Antibody mutations against an OsmC family protein

The target is an OsmC family protein from Streptococcus: MYQSQIKGDKLYHATSVGYGQAVETFGDTQEGETPMSLLVIALGSCVTMCIQGYYKRYEKKETVQTELAISYDEGHFEFVIEIADDLTEQKKEAILGYVNQFCRVKALLREDLTFTYKLVEKSKVSE

The starting Fv, with each chain numbered sequentially (H: marks heavy-chain residues, L: light-chain residues, and target residues have no prefix): VH: EVKLEESGGGLVQPGGSMKLSCVASGITFDWYLMSWVRQSPEKGLEWVAEIKIEPQNYATHYAASVKGRFTISRDDSKSSVYLQMNNLRPEDTGIYYCTTRDMFLGILDYWGQGTSLTVSS VL: DIVLTQSPASLAVSLGQRATISCRASESVLAEKINFLNWFQQRPGQPPKLLIYAASQLESGVPARFSGSGSGTDFSLNIHPMEEDDTAMYFCQQSRRLPLTFGGGTKLEIK

Co-folded model of the target and the binder:
């Protein structure tokens, strides 16, 4: 079960209290996060955590450095995902299969949405 | 290599107390939920208690059969989890396993070898 | 609490044959398209070892002769072909809701 309290005080402004620090939302991205930008963040975060889960489960790594860029426009989500690892096509398919199976936020979205994923190797920084 | 090593079991009389310890190695301990699971011939495998991590204020949860008698705690600086067991009963007899629990899928991933507790007159 | 009922309690299977173990949950363990139902193997004198998670996914290092199926409330563990090393206790376990619960176990032996 997920619960939150949402308070409104001004036009197109809301403040939430839930499981951590308060989250503030606005009606326009020039002011800050919006309900739509939080949905994009929630999906991007879920995909990131699924990738972390893949590495823990199948690579036995507690950490993996990732950087994820996500955009949404007119029913389409686009992901560009940098992972600090050697990425064969076979491993990319395994990672995306895990994401598709275990991303709970994605499971709540409309089925007619489309998704593209570009997984690329990130330079390993260990200097 | 991940290792969970339990200790502190033994023979104790009904109404007595015992403290179990578990030391973890090979993991970043303060990233894991820690649980105790016990096993007996009569009841099989039974989840006993869980303690969460610091961002969750180390919240604790207990099986109804032990609530009020058992206290789970952890010391992240020692990579250790503990189970203080008070007012022990014969039905608490069994092997006690220390386990990690994955927050994402809820899987009991790593298990220790277990420590035996016998509560008998 | 979610009660898990395993059947049979004991099963003897000839080498090379198929073993099937059933697990039924008193409530659905399905949420957000994930079945929070796992299978463990326990050999004598050892702790439980994860075999299958999310009803059907093999844990890393588990042989492909193990498979899981089912959804919601009804689940099966299948072992084919049966090998001598598969003699053990098998438990289903749910992680949908606290308290975590286990099935009563199935003792699997070579016939």
């Amino acid at each position: 079960m997920y619960q939150s309290q949402i308070k409104g005080d001004k036009l197109y402004h809301a403040t939430s209290v839930g499981y951590g620090q308060a989250v503030e939302t606005f009606g326009d991205t020039q002011e800050g996060e919006t309900p739509m930008s939080l949905l994009v963040i929630a999906l991007g975060s879920c995909v990131t955590m699924c990738i972390q889960g893949y590495y823990k489960r199948y690579e036995k790594k507690e950490t993996v450095q990732t950087e994820l860029a996500i955009s949404y426009d007119e029913g389409h989500f686009e992901f560009v995902i940098e992972i600090a690892d050697d990425l064969t096509e076979q491993k990319k398919e395994a990672i995306l299969g895990y994401v598709n199976q275990f991303c709970r936020v994605k499971a709540l979205l409309r089925e007619d949405l489309t998704f593209t994923y570009k997984l690329v190797e990130k330079s390993k920084v260990s200097e | 290599e991940v290792k969970l090593e339990e200790s502190g079991g033994g023979l104790v009389q009904p109404g007595g107390s015992m403290k179990l310890s578990c030391v973890a190695s090979g993991i970043t301990f303060d990233w894991y939920l820690m649980s105790w699971v016990r096993q007996s011939p009569e009841k099989g495998l039974e989840w006993v208690a869980e303690i969460k991590i610091e961002p969750q204020n180390y919240a604790t949860h207990y099986a109804a059969s032990v609530k009020g008698r058992f206290t789970i705690s952890r010391d992240d600086s020692k990579s250790s989890v503990y189970l203080q067991m008070n007012n022990l009963r014969p039905e608490d007899t069994g092997i006690y396993y220390c386990t990690t629990r994955d927050m994402f899928l809820g899987i009991l991933d790593y298990w220790g070898q277990g420590t035996s507790l016998t509560v008998s007159s | 609490d979610i009660v898990l009922t395993q059947s049979p309690a004991s099963l003897a299977v000839s080498l090379g044959q198929r073993a099937t173990i059933s697990c039924r949950a008193s409530e659905s363990v399905l949420a957000e398209k994930i079945n929070f139902l796992n299978w463990f193997q326990q050999r004598p004198g050892q702790p439980p070892k994860l075999l299958i998670y999310a009803a059907s996914q093999l844990e890393s290092g588990v042989p492909a002769r193990f498979s899981g199926s089912g959804s919601g409330t009804d689940f099966s563990l299948n072992i084919h072909p049966m090998e001598e090393d598969d003699t053990a206790m098998y438990f289903c376990q749910q992680s949908r809701r606290l308290p975590l619960t286990f099935g009563g176990g199935t003792k699997l032996e070579i016939k």

All structures here are computer models, and the effects on binding are predicted from them rather than measured.

1. Q: How does H:W31L + H:R101I + L:Q57T compare with the starting design?

A: Predicted affinity increases, and this variant becomes the current lead. In CDR-L2, L:Q57 rests against target Q101, whereas the shorter threonine hydrogen-bonds to it. H:L31 gives up most of the tryptophan's packing on E62 and T63. Position H:101 has no steady contact either way, but nearby H:D102 gains a salt bridge to R57, and H:I107 now packs on R57. Any of the mutations could be responsible.

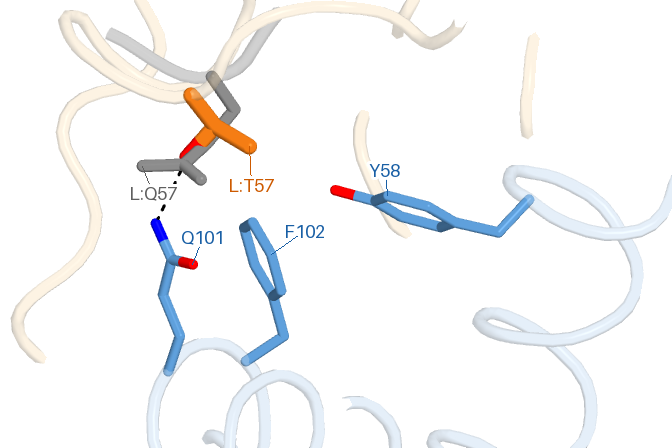
L:Q57T beside target Y58, Q101 and F102, with the old side chain gray, the new one orange and the target's residues blue. These views use one predicted model apiece and draw its polar contacts as dashes; some don't hold up in repeat predictions, and the text doesn't count them.

2. Q: What does H:D109E + L:L58V + L:E59A do to the current lead?

A: Computed binding goes down sharply. Alanine at L:59 removes the salt bridges to target R57 and K60, a plausible cost on this positively charged patch. H:E109, in CDR-H3, still pairs with K56 and R57, although its extra length may fit less well, and H:I107 loses its packing on R57. Either residue at L:58 only grazes Y58.

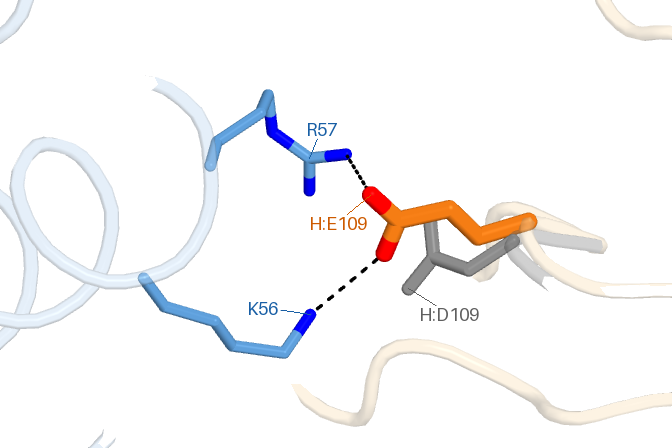
H:D109E with target K56 and R57.

3. Q: How does H:T28I + H:Y32F + L:F36L fare?

A: It is expected to be a much weaker binder. In CDR-H1, H:T28 and H:Y32 hydrogen-bond to target E62. Their replacements pack there but lack hydroxyls, which probably leaves the carboxylate short of partners. In CDR-L1, leucine also loses most of the contact that the L:F36 ring makes with R104.

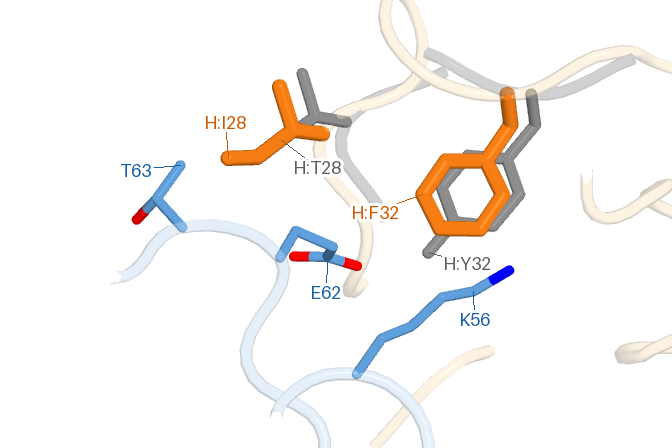
H:Y32F and H:T28I near target K56, E62 and T63.

4. Q: What follows from H:L105H + L:I34T + L:Y53I?

A: Predicted affinity decreases steeply. All three positions meet target F102. H:H105 still packs on it, but the smaller, more polar L:T34 loses isoleucine's hold on F102 and R104. At framework position L:53, isoleucine keeps the packing on R57 and F102 but cannot make tyrosine's hydrogen bond to Y58. Poorer nonpolar cover around F102 may contribute.

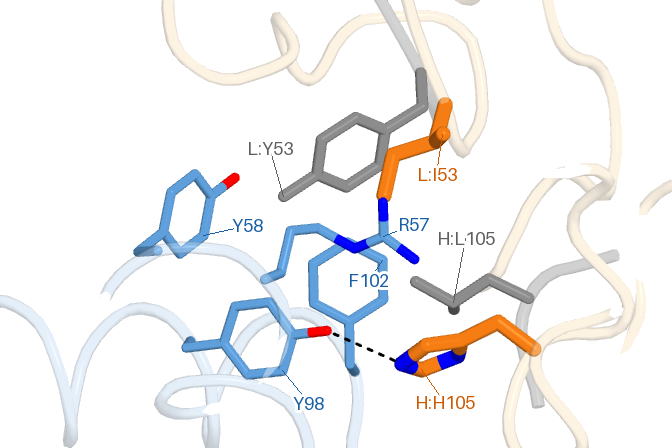
L:Y53I and H:L105H among target R57, Y58, Y98 and F102.

5. Q: Where does H:I27L + H:Y32N + H:F104L stand against the current lead?

A: It underperforms in silico. H:N32 keeps a hydrogen bond to target E62 but loses the ring's packing on K56 and E62. H:L104 only brushes M49, where phenylalanine packs, and H:27 stays marginal. The salt bridges from H:D102 to R57 and from L:E59 to K60 also disappear. Together with variant 3, this suggests that H:Y32 uses both its ring and its hydroxyl.

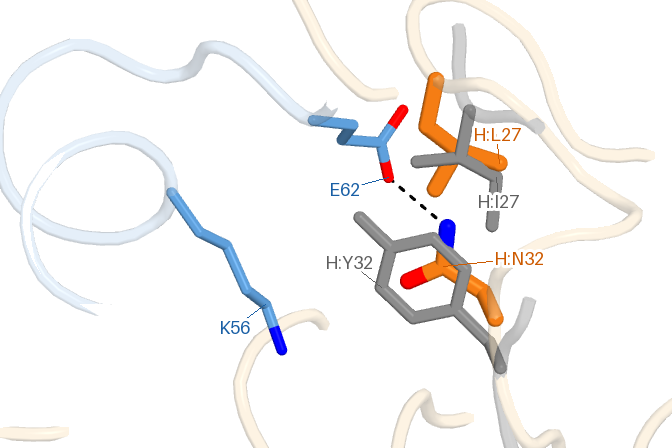
H:Y32N and H:I27L with target K56 and E62.

6. Q: What is the effect of H:D102I + H:L105Q + L:Y53Q?

A: The variant is expected to be a far weaker binder. The model cannot place it reliably, so its contacts are unknown. In the current lead, H:D102 pairs with target K56 and R57, while H:L105 and L:Y53 pack on F102. Putting a hydrocarbon beside the charges and amides beside the aromatic ring plausibly mismatches both surfaces.

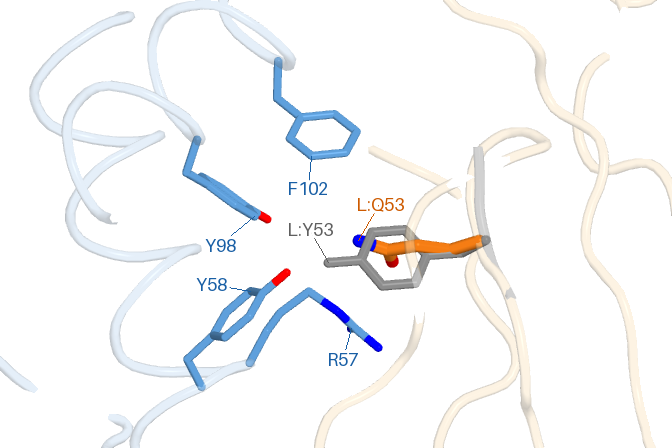
L:Y53Q, laid onto the current lead's pose, with target R57, Y58, Y98 and F102.

7. Q: How does H:D102S + H:L105V + H:I107Y, all within CDR-H3, compare?

A: Computed binding goes down a long way, and no dependable pose emerges. Serine removes a negative charge facing target K56 and R57, valine shortens the side chain on F102, and tyrosine adds bulk where H:I107 meets R57. Any of these might unsettle the loop.

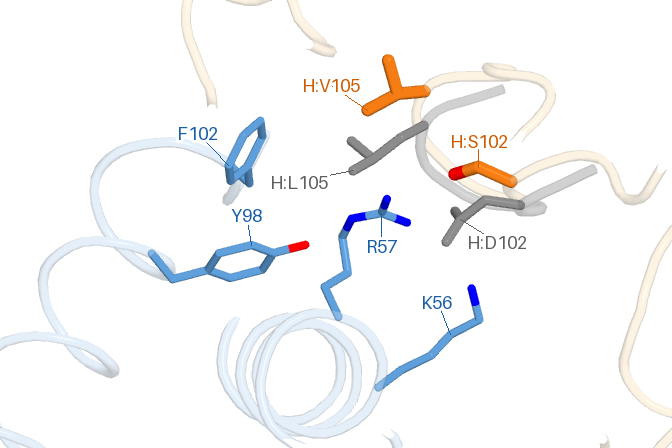
H:D102S and H:L105V, laid onto the current lead's pose, with target K56, R57, Y98 and F102.

8. Q: What happens with H:Y32D + H:I107W + H:D109Y?

A: It underperforms badly in silico, and its position on the target is uncertain. Judging from the current lead, aspartate at H:32 would face the like-charged E62, and tyrosine at H:109 would forfeit the salt bridges to K56 and R57. Tryptophan at H:107 would also need more room beside R57.

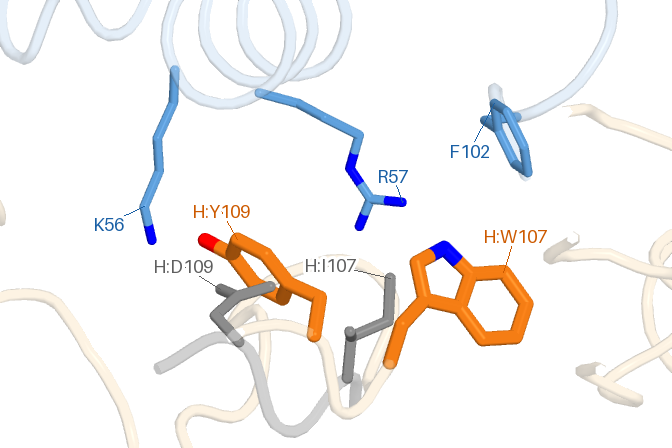
H:D109Y and H:I107W near target K56, R57 and F102.

9. Q: How does the current lead respond to H:D109L + L:I34W + L:Y53S?

A: Predicted affinity decreases greatly. With no trustworthy pose, the reasons are only inferred. Leucine cannot replace the charge that H:D109 offers target K56 and R57. Tryptophan may crowd the space L:I34 fills against F102 and R104, and serine is probably too small to cover R57 and F102 as L:Y53 does.

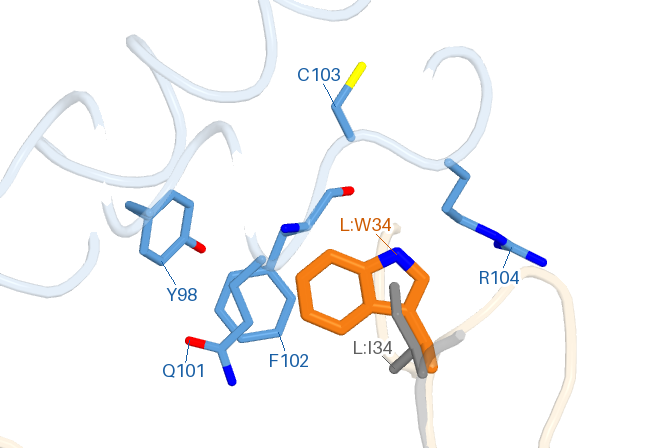
L:I34W, laid onto the current lead's pose, with target Y98, Q101, F102, C103 and R104.

10. Q: What comes of H:F104M + L:K33V + L:Y53W?

A: Computed binding stays about level, so the current lead is retained. H:M104 packs on target M49 as phenylalanine does, and L:V33 keeps A107 while adding F102. L:W53 gives up the hydrogen bond to Y58 but extends its packing to Y98. Meanwhile, H:L105 shifts from F102 to R57, and L:A54 loses F102. These gains and losses may cancel.

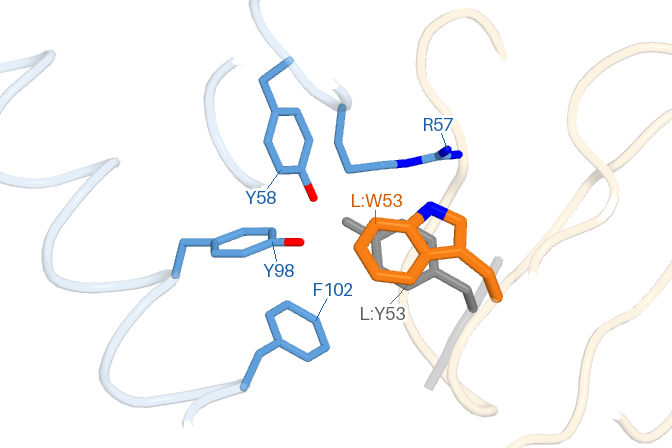
L:Y53W among target R57, Y58, Y98 and F102.

11. Q: How does H:I53L + H:F104M + H:G106Y perform?

A: It outperforms the current lead in silico and takes its place. Flexible, nonpolar H:M104 packs on target C50 as well as M49. Neither H:53, in CDR-H2, nor H:106, in CDR-H3, has steady contact before or after, though replacing glycine could stiffen the loop. H:D102 loses its salt bridges to K56 and R57, and H:I107 its packing on R57. The contacts thus explain the gain only partly, and methionine alone cannot be credited.

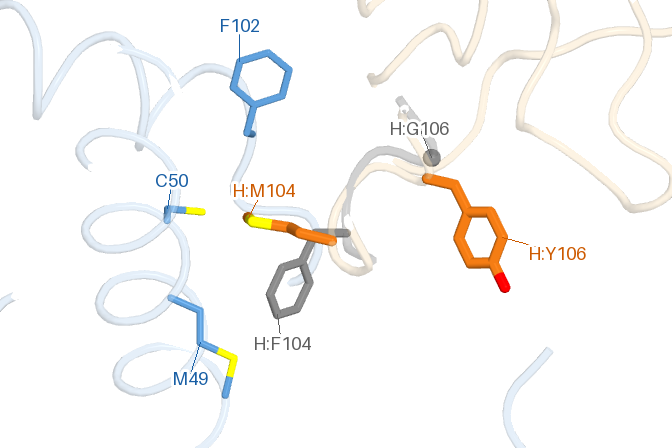
H:F104M and H:G106Y with target M49, C50 and F102.

12. Q: What does H:L105V + L:E32R + L:T57P do to the current lead?

A: Computed binding goes down markedly. L:E32 forms a salt bridge with target R104 and packs on L108. Arginine loses these interactions and sets a positive charge against R104. L:P57 drops the hydrogen bond to Q101, while H:V105 stays on F102. H:D102 regains its salt bridges, apparently without making up the difference.

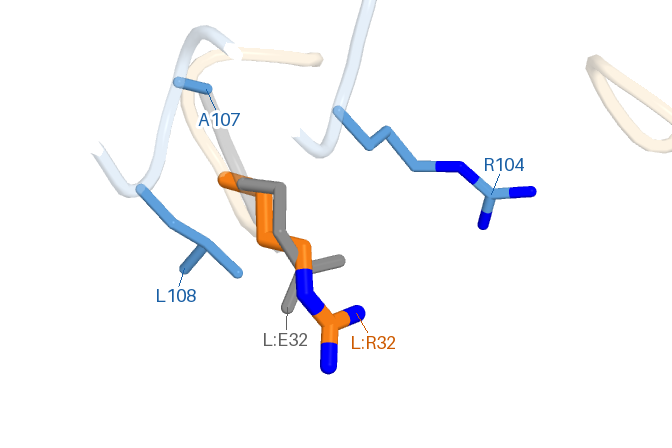
L:E32R beside target R104, A107 and L108.

13. Q: What is the result of H:D109A + L:Y53R + L:A54W?

A: A much weaker binder is expected, and the model settles on no reliable pose. Alanine removes the charge paired with target K56 and R57. L:Y53 and L:A54 both lie against F102 in the current lead, so arginine would bring a positive charge close to R57, and tryptophan may overfill alanine's small space.

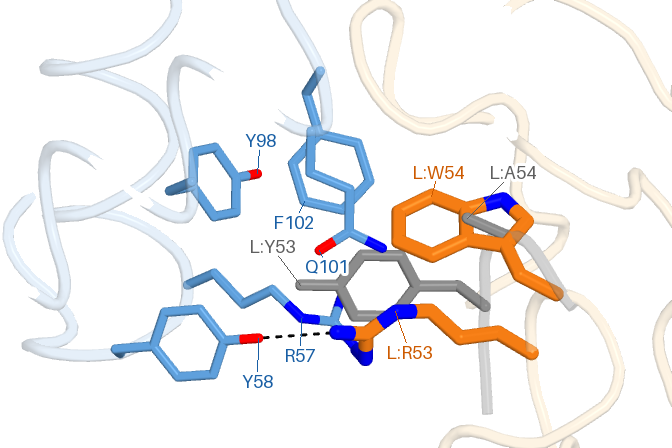
L:Y53R and L:A54W near target R57, Y58, Y98, Q101 and F102.

14. Q: How does H:Y32F + H:D109E + L:I34N turn out?

A: It underperforms in silico by a wide margin. H:F32 keeps its packing but loses the hydrogen bond to target E62. Polar L:N34 leaves R104 and scarcely reaches F102, echoing the threonine in variant 4, and H:M104 slips off C50. H:E109 retains its salt bridges, so the contacts point more toward the other mutations.

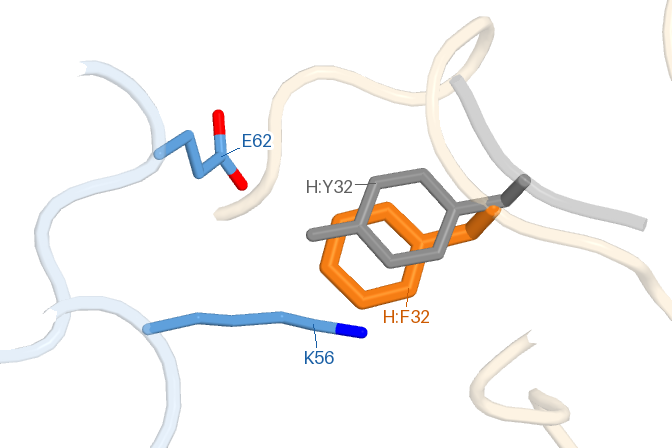
H:Y32F with target K56 and E62.

15. Q: What effect does H:L31R + H:I107W + L:E32Y have?

A: Predicted affinity decreases. L:Y32 preserves packing on target R104 and L108 but cannot form the salt bridge, suggesting that the charge matters here. H:R31 loses leucine's contact with E62 and, despite its opposite charge, does not pair with it. H:W107 only skims R57 and F102, and H:M104 loses its C50 contact.

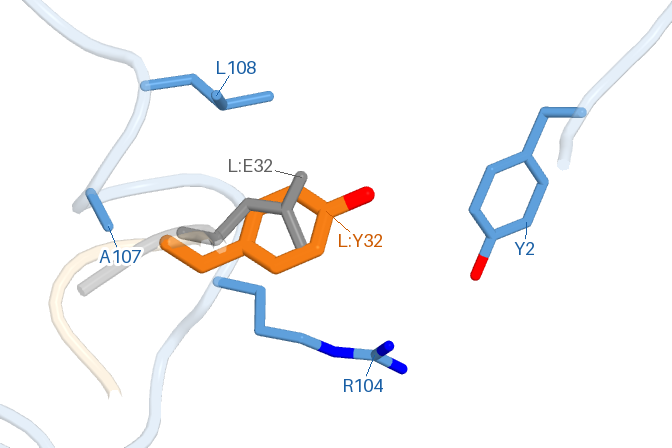
L:E32Y among target Y2, R104, A107 and L108.

16. Q: How does H:D102E + H:D109E + L:E59T compare with the current lead?

A: Computed binding goes down heavily, and the pose is too uncertain to read. Threonine removes the charge with which L:E59 pairs with target R57. The heavy-chain mutations keep their charges but lengthen the side chains facing K56 and R57. Every variant carrying H:D109E does poorly, though none tests it alone.

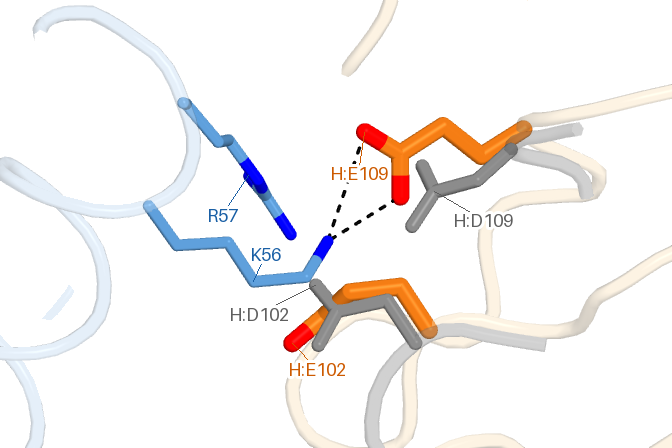
H:D109E and H:D102E with target K56 and R57.

The best design overall is variant 11, which carries H:W31L + H:I53L + H:R101I + H:F104M + H:G106Y + L:Q57T. It is expected to be a much stronger binder than the starting design, and its modelled interface is moderately confident.

Its sequence is: VH: EVKLEESGGGLVQPGGSMKLSCVASGITFDLYLMSWVRQSPEKGLEWVAEIKLEPQNYATHYAASVKGRFTISRDDSKSSVYLQMNNLRPEDTGIYYCTTIDMMLYILDYWGQGTSLTVSS VL: DIVLTQSPASLAVSLGQRATISCRASESVLAEKINFLNWFQQRPGQPPKLLIYAASTLESGVPARFSGSGSGTDFSLNIHPMEEDDTAMYFCQQSRRLPLTFGGGTKLEIK

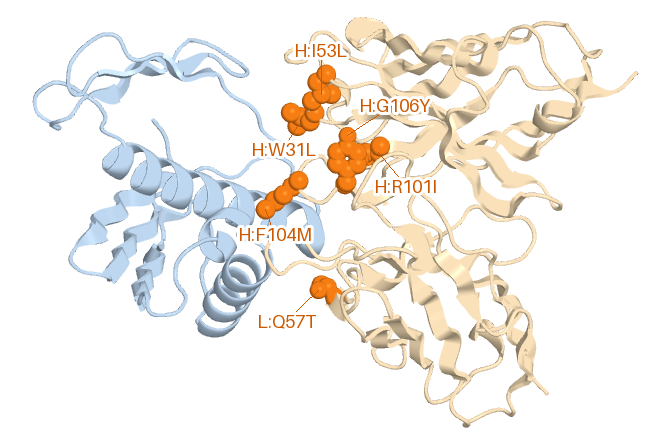
The whole final complex, with the target pale blue, the binder pale orange and side chains that differ from the start as orange spheres.

The predictions favor acidic side chains facing the target's basic helical residues: aspartate at H:109 for K56 and R57, glutamate at L:59 for R57, and glutamate at L:32 for R104. At the loop residue E62, they favor the hydroxyls of H:T28 and H:Y32, with the tyrosine ring also lying against K56.

Around target F102, the preference is for nonpolar packing from H:L105, L:I34, L:A54 and an aromatic at L:53, where tryptophan appears tolerable in place of tyrosine. Completing the modelled interface, L:F36 rests on R104, H:M104 covers M49 and C50, L:T57 hydrogen-bonds to Q101, and L:K33 touches A107 and pairs with E111.

Since the mutations always come in groups, each preference is an inference. The predictions argue against neutralizing or reversing the key acids, lengthening H:D109, removing the hydroxyls near E62, and placing polar side chains against F102 or bulky ones at L:34 and L:54.